Substitutions in a minibinder against a DUF86 domain-containing protein

The target is a DUF86 domain-containing protein from unclassified Betaproteobacteria.

Target sequence: MEFDVEVVEARLRELSRRLDRVAARKPRSLRQLAADEDLQDILSRNLELAVQACVDVAAHLCGAYGVVPATAGEAFEVLGKRGVVSRPLATRLKRAVGFRNVLAHEYVEVDWKIVMRVIRSDTRDLTAFGKAMLALVERARRKPLL

Starting binder sequence: GREELKEQAREFRRQLRFLERRMRPLSREAQELLAQYYDIEDSPDSDSEESRRRKEELDEDLEVVFAELEFFFPVYEAIKRLLRRLERELAQ

In silico complex, binder last:
């Protein structure tokens, strides 16, 4: 598989930056999160951008396979089918993409109890994706394709 | 002119209301399904065969709901951005 290593690395730096901002603002309690609109906005925005960084990598890799995914979720499905990430991780990443859309506050009443749980599971899954992509980049640099 | 811009803004508002009517129940359903999923994950019997089957069913339902939201979301955000730009122009 041939892909632009620098594009992937730039997106992974963005992912790391966004996950750090989420971790730095981890809510102490549901009560704190539900009452603090600034905290809500910071967590939602950085989680959204973290997911987008992973989507950008997945779409880029799909291009290397000659596939143009119709949706972000489809991009992760392709990577799971190709064995780039495990199928269970691909499924969880599709779920993270789906929840990104729920966090659009303007047309939905957000259940912040659910958001607290999602932050933990998505942070774990996005980190796992980043680690898988770093391993992929490292292999690409050690085994140049002709 | 200005009257044409006002008509476009009204059209964008109509499109947003239509999309919100589709997306709002989907977003509520997604949150309800996630609540059930995580309630099972947090239970003492989360690894039982019954719990695994229920999580698989919820995951399938979530996939459908999220796919529908993924279809609408980029269009909704694009129209929101266009409307904001147009409203700023009309405020001048």
């Amino acid at each position: 598989m041939e892909f632009d290593v620098e594009v992937v690395e730039a997106r992974l730096r963005e992912l790391s930056r966004r996950l750090d901002r989420v971790a730095a603002r981890k809510p102490r309690s549901l009560r704190q999160l539900a009452a603090d609109e600034d905290l809500q906005d910071i967590l939602s925005r950085n989680l959204e951008l973290a997911v987008q960084a992973c989507v950008d990598v997945a779409a880029h890799l799909c291009g290397a396979y000659g596939v143009v995914p119709a949706t972000a979720g489809e991009a992760f499905e392709v990577l799971g089918k190709r064995g780039v990430v495990s199928r269970p991780l691909a499924t969880r990443l599709k779920r993270a993409v789906g929840f990104r859309n729920v966090l659009a506050h303007e047309y939905v009443e957000v259940d912040w109890k659910i958001v607290m749980r999602v932050i933990r599971s998505d942070t774990r899954d996005l980190t796992a994706f980043g680690k898988a992509m770093l391993a992929l980049v490292e292999r690409a640099r050690r085994k140049p394709l002709l | 002119g200005r009257e044409e811009l006002k008509e476009q803004a009204r059209e964008f508002r109509r499109q947003l209301r239509f999309l919100e009517r589709r997306m709002r129940p989907l977003s509520r359903e997604a949150q309800e399904l996630l609540a059930q999923y995580y309630d099972i994950e947090d239970s003492p019997d989360s690894d039982s065969e019954e719990s695994r089957r229920r999580k698989e069913e919820l995951d399938e339902d979530l996939e459908v709901v999220f796919a529908e939201l993924e279809f609408f979301f980029p269009v909704y955000e694009a129209i929101k951005r266009l409307l904001r730009r147009l409203e700023r122009e009309l405020a001048q």

All structures and effects on binding described here come from computation, not experiment.

1. The first mutant, Q31F/Y38W, alters helix 1 of the starting binder, the initial working design. Q31 touches target V102 and hydrogen-bonds to the backbone of target E109 and D111, while Y38 lies against target R117 and V118. The pair is predicted to preserve affinity. F31 gives up the hydrogen bonds but meets target F99, V110, I114 and V115, and W38 shifts from V118 to target S121. Added nonpolar contact may offset the lost bonds.

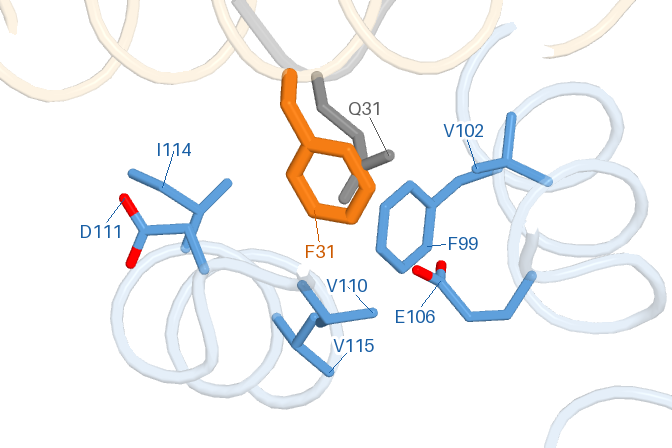
Q31F near target F99, V102 and I114, with the old side chain gray, the new one orange and target residues blue. Throughout, dashed lines are the polar contacts of just the one model drawn; the discussion ignores those that don't recur across predictions.

2. In A30R/D59E, the original A30 (helix 1) grazes target V102, and D59 (helix 2) forms a salt bridge with target R95. Applied to the working design, the substitutions are computed to disfavor binding strongly. The mutant cannot be placed reliably on the target, so no contacts explain the result.

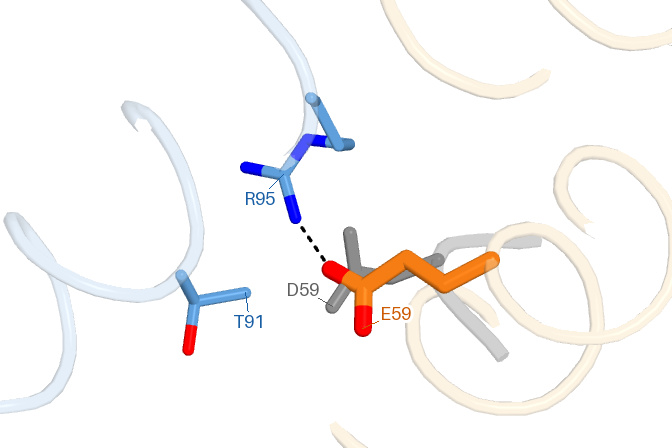
D59E with target T91 and R95.

3. A35G/Y38F trims two helix 1 residues: A35, against target I114, and Y38, against target R117 and V118. This mutant should bind more tightly and becomes the working design. G35 nearly leaves I114, while F38 keeps both partners and adds target S121. Removing a methyl and a hydroxyl may let the helix settle more closely, although neither change is tested alone.

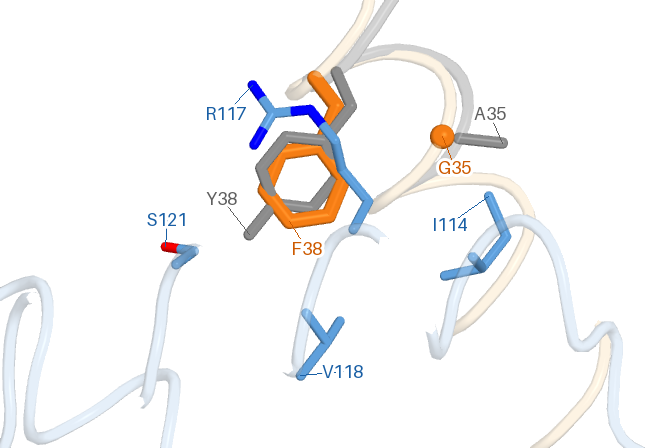
Y38F and A35G with target I114, R117, V118 and S121.

4. F73Y/E77D lies in helix 2, where F73 rests on target N101 and E77 has no lasting partner. With these substitutions, predicted affinity increases, and both are carried forward. Y73 additionally reaches target H105, to which D77 hydrogen-bonds. Binder R24 and S27 also make new contacts with target Y107. The shorter acid and more polar ring plausibly help secure this target loop.

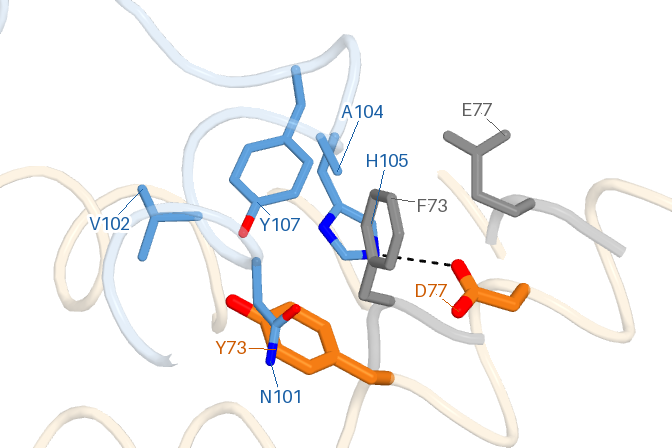
F73Y and E77D with target N101, H105 and Y107.

5. Y73L/Y76A removes two helix 2 rings, Y73 from target N101 and H105, and Y76 from target H105 and Y107. Built from the working design, it is the weaker predicted binder. L73 keeps its partners and A76 makes a backbone hydrogen bond with Y107, but the recently gained contacts of binder R24 and S27 with Y107 disappear. Smaller side chains probably support the loop less well.

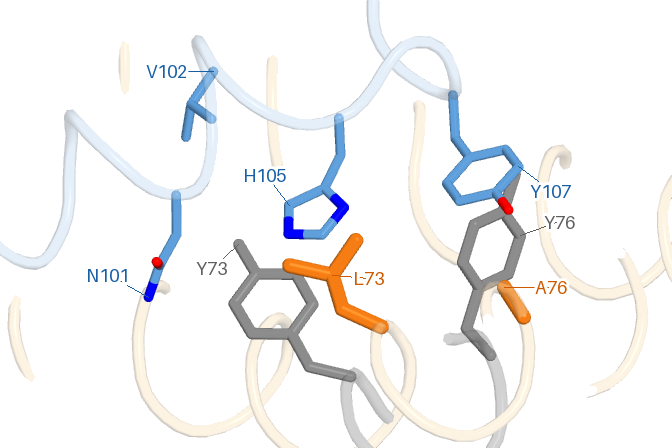
Y73L and Y76A with target N101, H105 and Y107.

6. E3A/S27A/E63L spans both helices. E3 has no steady partner, S27 hydrogen-bonds to target Y107, and E63 pairs with target K94 while lying near the like-charged target E77. The combination is predicted to leave affinity about level and is not adopted. A3 stays free, A27 touches target V108, and L63 rests on K94. Relief of repulsion may balance the lost polar bonds.

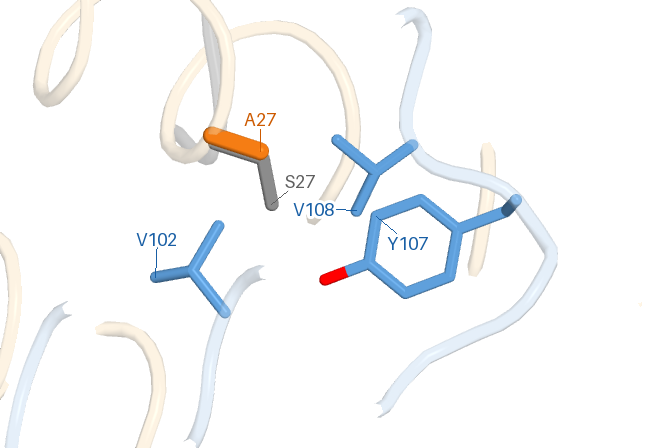
S27A with target V102, Y107 and V108.

7. F66H/L69M/Y76K changes helix 2. F66 covers target R95, G98, F99 and V102, L69 brushes target V102 and Y107, and Y76 lies against target H105 and Y107. In the model, the set strongly disfavors binding. M69 reaches target N101 and V102, but H66 retains only G98 and K76 scarcely meets the loop. Losing two broad aromatic surfaces is the likely cost.

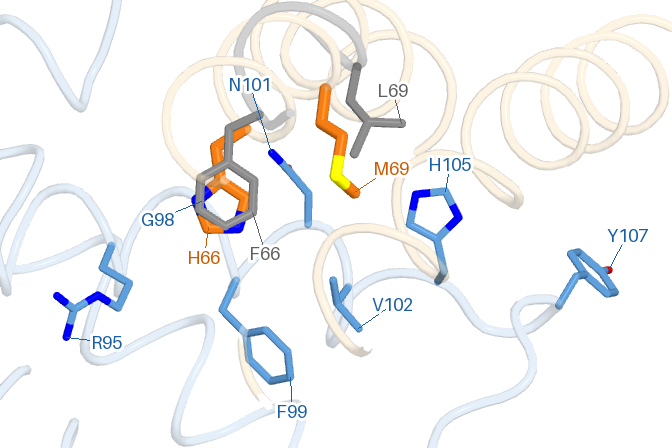
F66H and L69M with target R95, G98, F99, N101 and V102.

8. In Y37I/D59N/L86V, the original Y37 (helix 1) leans on target R95, D59 (helix 2) pairs with R95 and touches target T91, and L86 (helix 2) has no steady partner. The mutant should bind more tightly and replaces the working design. I37 still meets R95, N59 keeps only T91, and V86 remains free. At target R117, binder F38 gains a backbone hydrogen bond and binder D39 replaces E41 in a salt bridge. Helix 1 may be better seated, though no single substitution can be credited.

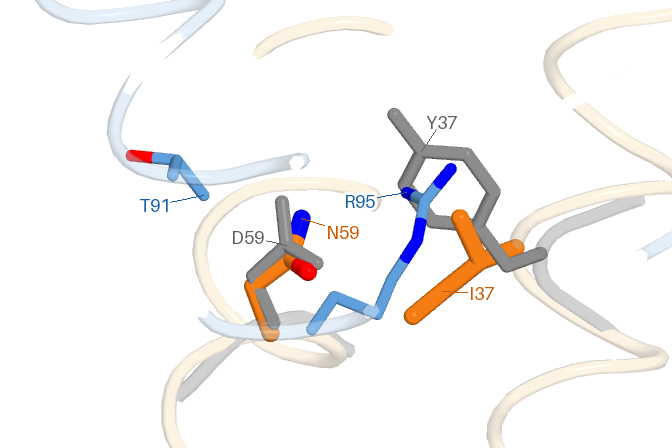
D59N and Y37I with target T91 and R95.

9. A30N/Y76F alters A30 (helix 1), which skims target V102, and Y76 (helix 2), which contacts target H105 and Y107. Predicted affinity falls sharply. F76 keeps both partners and N30 makes only glancing contacts, while binder Q31 and I37 lose target F99 and R95, respectively. A larger polar residue at 30 may displace helix 1, but the missing hydroxyl at 76 could also matter.

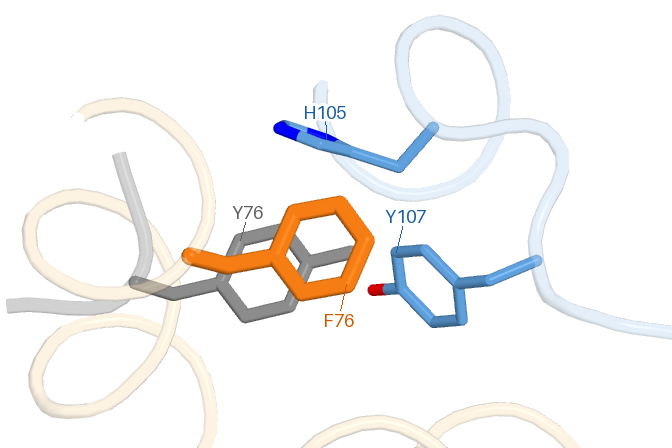
Y76F with target H105 and Y107.

10. Q31W/I37D replaces two helix 1 residues: Q31, which touches target F99 and bonds to the target backbone at E109 and D111, and I37, which meets target R95. The mutant is expected to be much weaker than the working design. W31 spreads over target F99, V102, L103 and I114, and D37 pairs with R95, yet the backbone bonds and the salt bridge from binder R28 to E109 vanish. Since phenylalanine at 31 is tolerated in mutant 1, tryptophan may be too bulky, or aspartate may suit position 37 poorly.

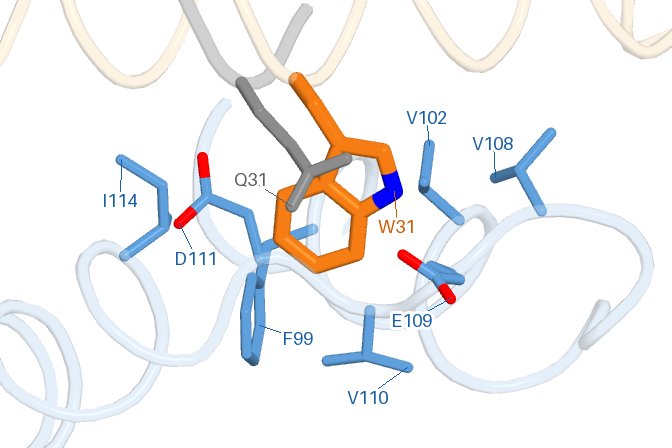
Q31W with target F99, V102, E109, D111 and I114.

11. G35E/Y73W/D77E enlarges three residues. G35 (helix 1) lies just within reach of target I114 and R117. On helix 2, Y73 touches target N101 and H105, and D77 hydrogen-bonds to H105. The set is predicted to reduce affinity greatly. E35 pairs with target K113 but approaches the acidic target D111. W73 takes over the H105 bond from position 77, and binder R24 and S27 lose target Y107. Repulsion and crowding are both plausible causes.

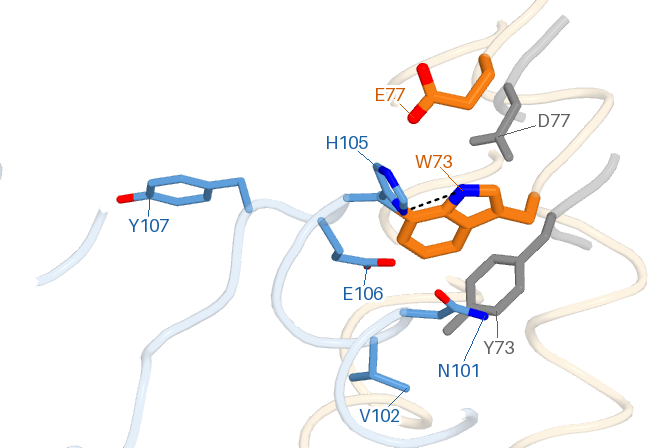
Y73W and D77E with target N101, V102 and H105.

12. L34S/F38Y concerns helix 1, where L34 sits among target R95, F99 and I114, and F38 meets target R117, V118 and S121. The pair is computed to disfavor binding heavily. Y38 reproduces the contacts of phenylalanine, whereas S34 keeps only F99. A small polar residue probably leaves this largely hydrophobic patch unfilled, although the restored hydroxyl at 38 may contribute.

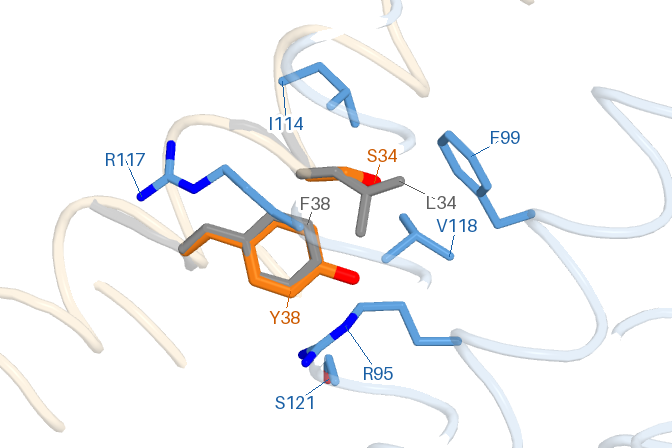
F38Y and L34S with target F99, I114, R117 and V118.

13. In M23I/R24M/E63R, the original M23 and R24 (helix 1) flank target Y107, R24 also touches target E109, and E63 (helix 2) pairs with target K94. The mutant should bind far less tightly than the working design. I23 still meets Y107, but M24 hardly does, and R63 finds no partner. A looser hold on the loop and a positive charge near K94 may both contribute.

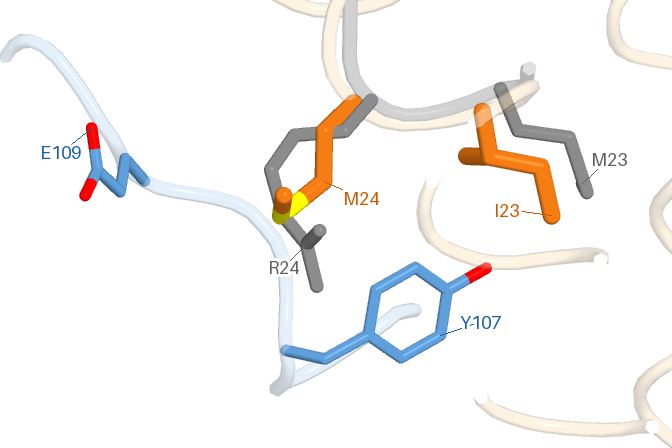
R24M and M23I with target Y107 and E109.

14. F66Y/R84N alters helix 2, where F66 covers target R95, G98, F99 and V102, and R84 only brushes target E106. Affinity will probably stay about the same, so the working design stands. Y66 keeps all four partners and adds hydrogen bonds to the backbone of R95 and F99, while N84 loses contact. The retained ring seems to matter more than the hydroxyl, whose bonds may merely repay the cost of burying it.

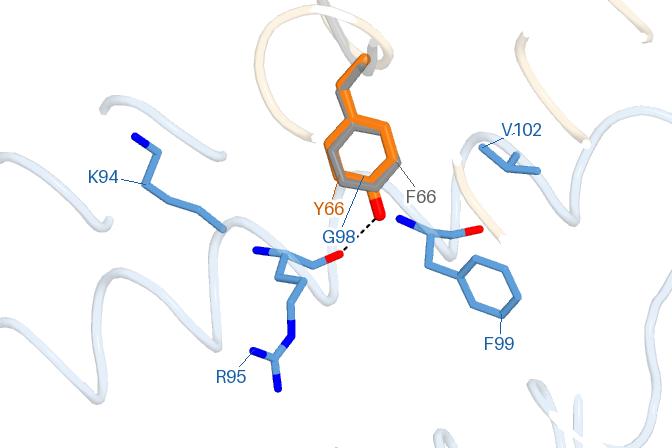
F66Y with target R95, G98, F99 and V102.

15. I37F/E70Q changes I37 (helix 1), against target R95, and E70 (helix 2), hydrogen-bonded to target N101. Relative to the working design, this is the weaker predicted binder. F37 still touches R95, but binder E41 loses its salt bridge there, and Q70 trades N101 for contact with target T71. Either lost polar interaction could account for the decline.

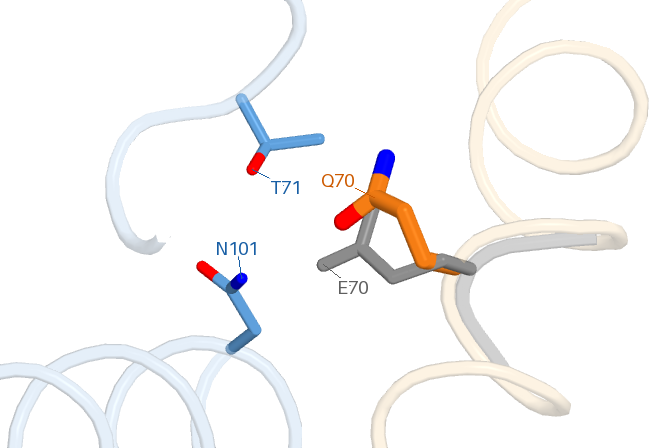
E70Q with target T71 and N101.

16. Q31I/D39F/F66K replaces Q31 (helix 1), bonded to the backbone of target E109 and D111, D39 (helix 1), paired with target R117, and F66 (helix 2), spread over target R95, G98, F99 and V102. The set is predicted to weaken binding severely. I31 makes only nonpolar contacts, F39 has no partner, and K66 exchanges ring packing for bonds to the target backbone. Binder M23, R24 and S27 lose contacts with target Y107, suggesting a shift of the whole interface.

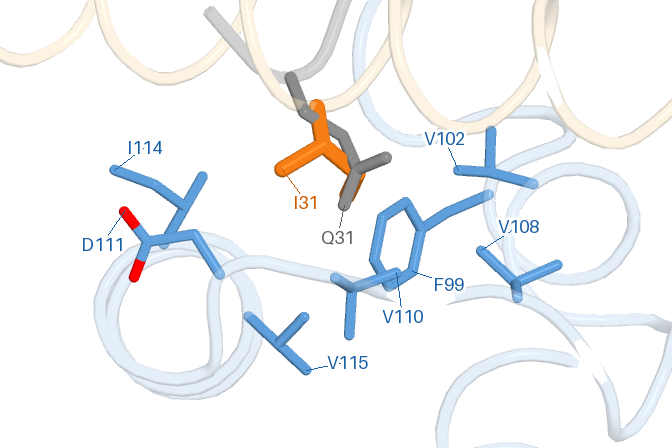
Q31I with target F99, V102 and I114.

17. In R24Q/N59E, the original R24 (helix 1) lies against target Y107 and E109, and N59 (helix 2) against target T91. The pair is computed to be roughly neutral and is not retained. Q24 keeps both partners and hydrogen-bonds to their backbone, while E59 pairs with target R95. Binder F38 and D39 lose bonds to target R117, perhaps cancelling these gains. Tolerance of E59 here points to A30R as the likelier problem in mutant 2.

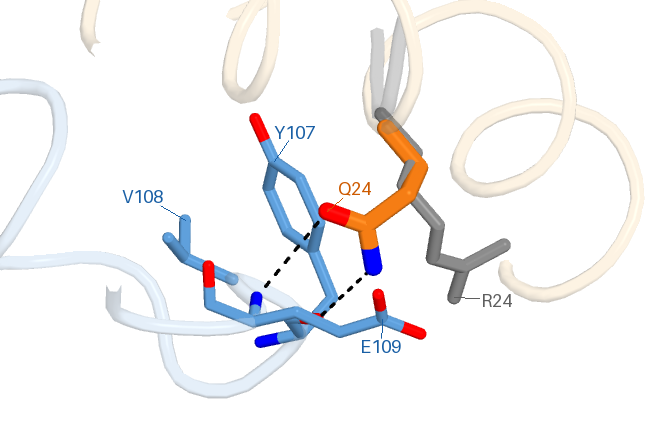
R24Q with target Y107, V108 and E109.

18. E20K/E41Q removes two helix 1 acids: E20, which rests on target Y107, and E41, which forms a salt bridge with target R95. The mutant should bind much more weakly. K20 only grazes target E106, Q41 barely reaches R95, and binder M23, R24 and S27 lose contacts with Y107. The added positive charge probably suits this arginine-rich target poorly, and the loop appears to slip as well.

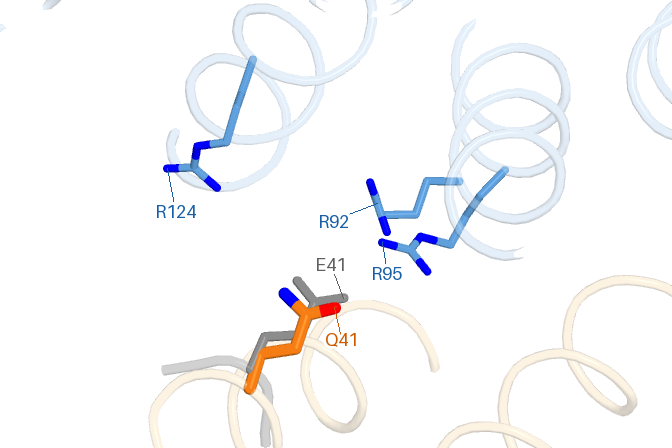
E41Q with target R92, R95 and R124.

19. S27A/E63Q/Y76H alters S27 (helix 1), hydrogen-bonded to target Y107, and two helix 2 residues: E63, paired with target K94, and Y76, against target H105 and Y107. Predicted affinity decreases. A27 touches only target V108, Q63 meets K94 without a salt bridge, H76 makes slight contact, and binder K80 loses target E106. Because mutant 6 tolerates A27 and an uncharged residue at 63, Y76H is the likeliest cause.

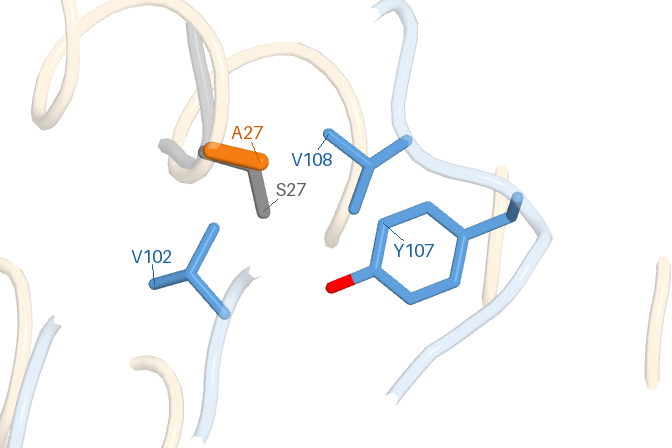
S27A with target V102, Y107 and V108.

The best design overall is mutant 8, which carries A35G/Y37I/Y38F/D59N/F73Y/E77D/L86V. It is predicted to bind far better than the starting design, with a confidently modelled interface.

Final binder sequence: GREELKEQAREFRRQLRFLERRMRPLSREAQELLGQIFDIEDSPDSDSEESRRRKEELNEDLEVVFAELEFFYPVYDAIKRLLRRVERELAQ

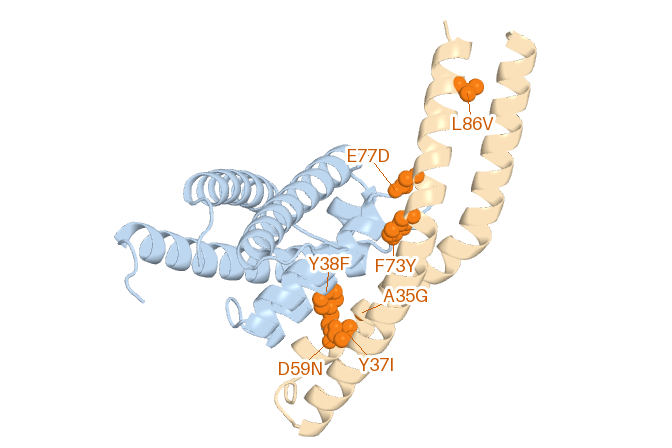
The final complex, with the target pale blue, the binder pale orange and side chains that differ from the start as orange spheres.

The predictions favor a binder that covers the target's helical surface with nonpolar side chains and holds the adjacent loop from both binder helices. On that surface, they favor leucine at binder position 34, phenylalanine at 38 and phenylalanine or tyrosine at 66, facing target R95, F99, V102, I114 and V118. Around target H105 and Y107, they favor tyrosines at 73 and 76 and aspartate at 77, supported by E20, M23 and either arginine or glutamine at 24. Binder Q31 bonds to the loop backbone, E70 to target N101, and the acids at 39, 41 and 42 complement target R95 and R117. Charges at 59 and 63 appear dispensable.

The predictions disfavor mutants that enlarge A30 or G35, make L34 small and polar, put histidine or lysine at 66, replace Y76, or turn E20 or E63 positive. Extra contacts alone do not ensure tighter predicted binding, and several of the poorest mutants loosen the hold on target Y107. Since every mutant combines substitutions, these preferences for individual positions remain inferences.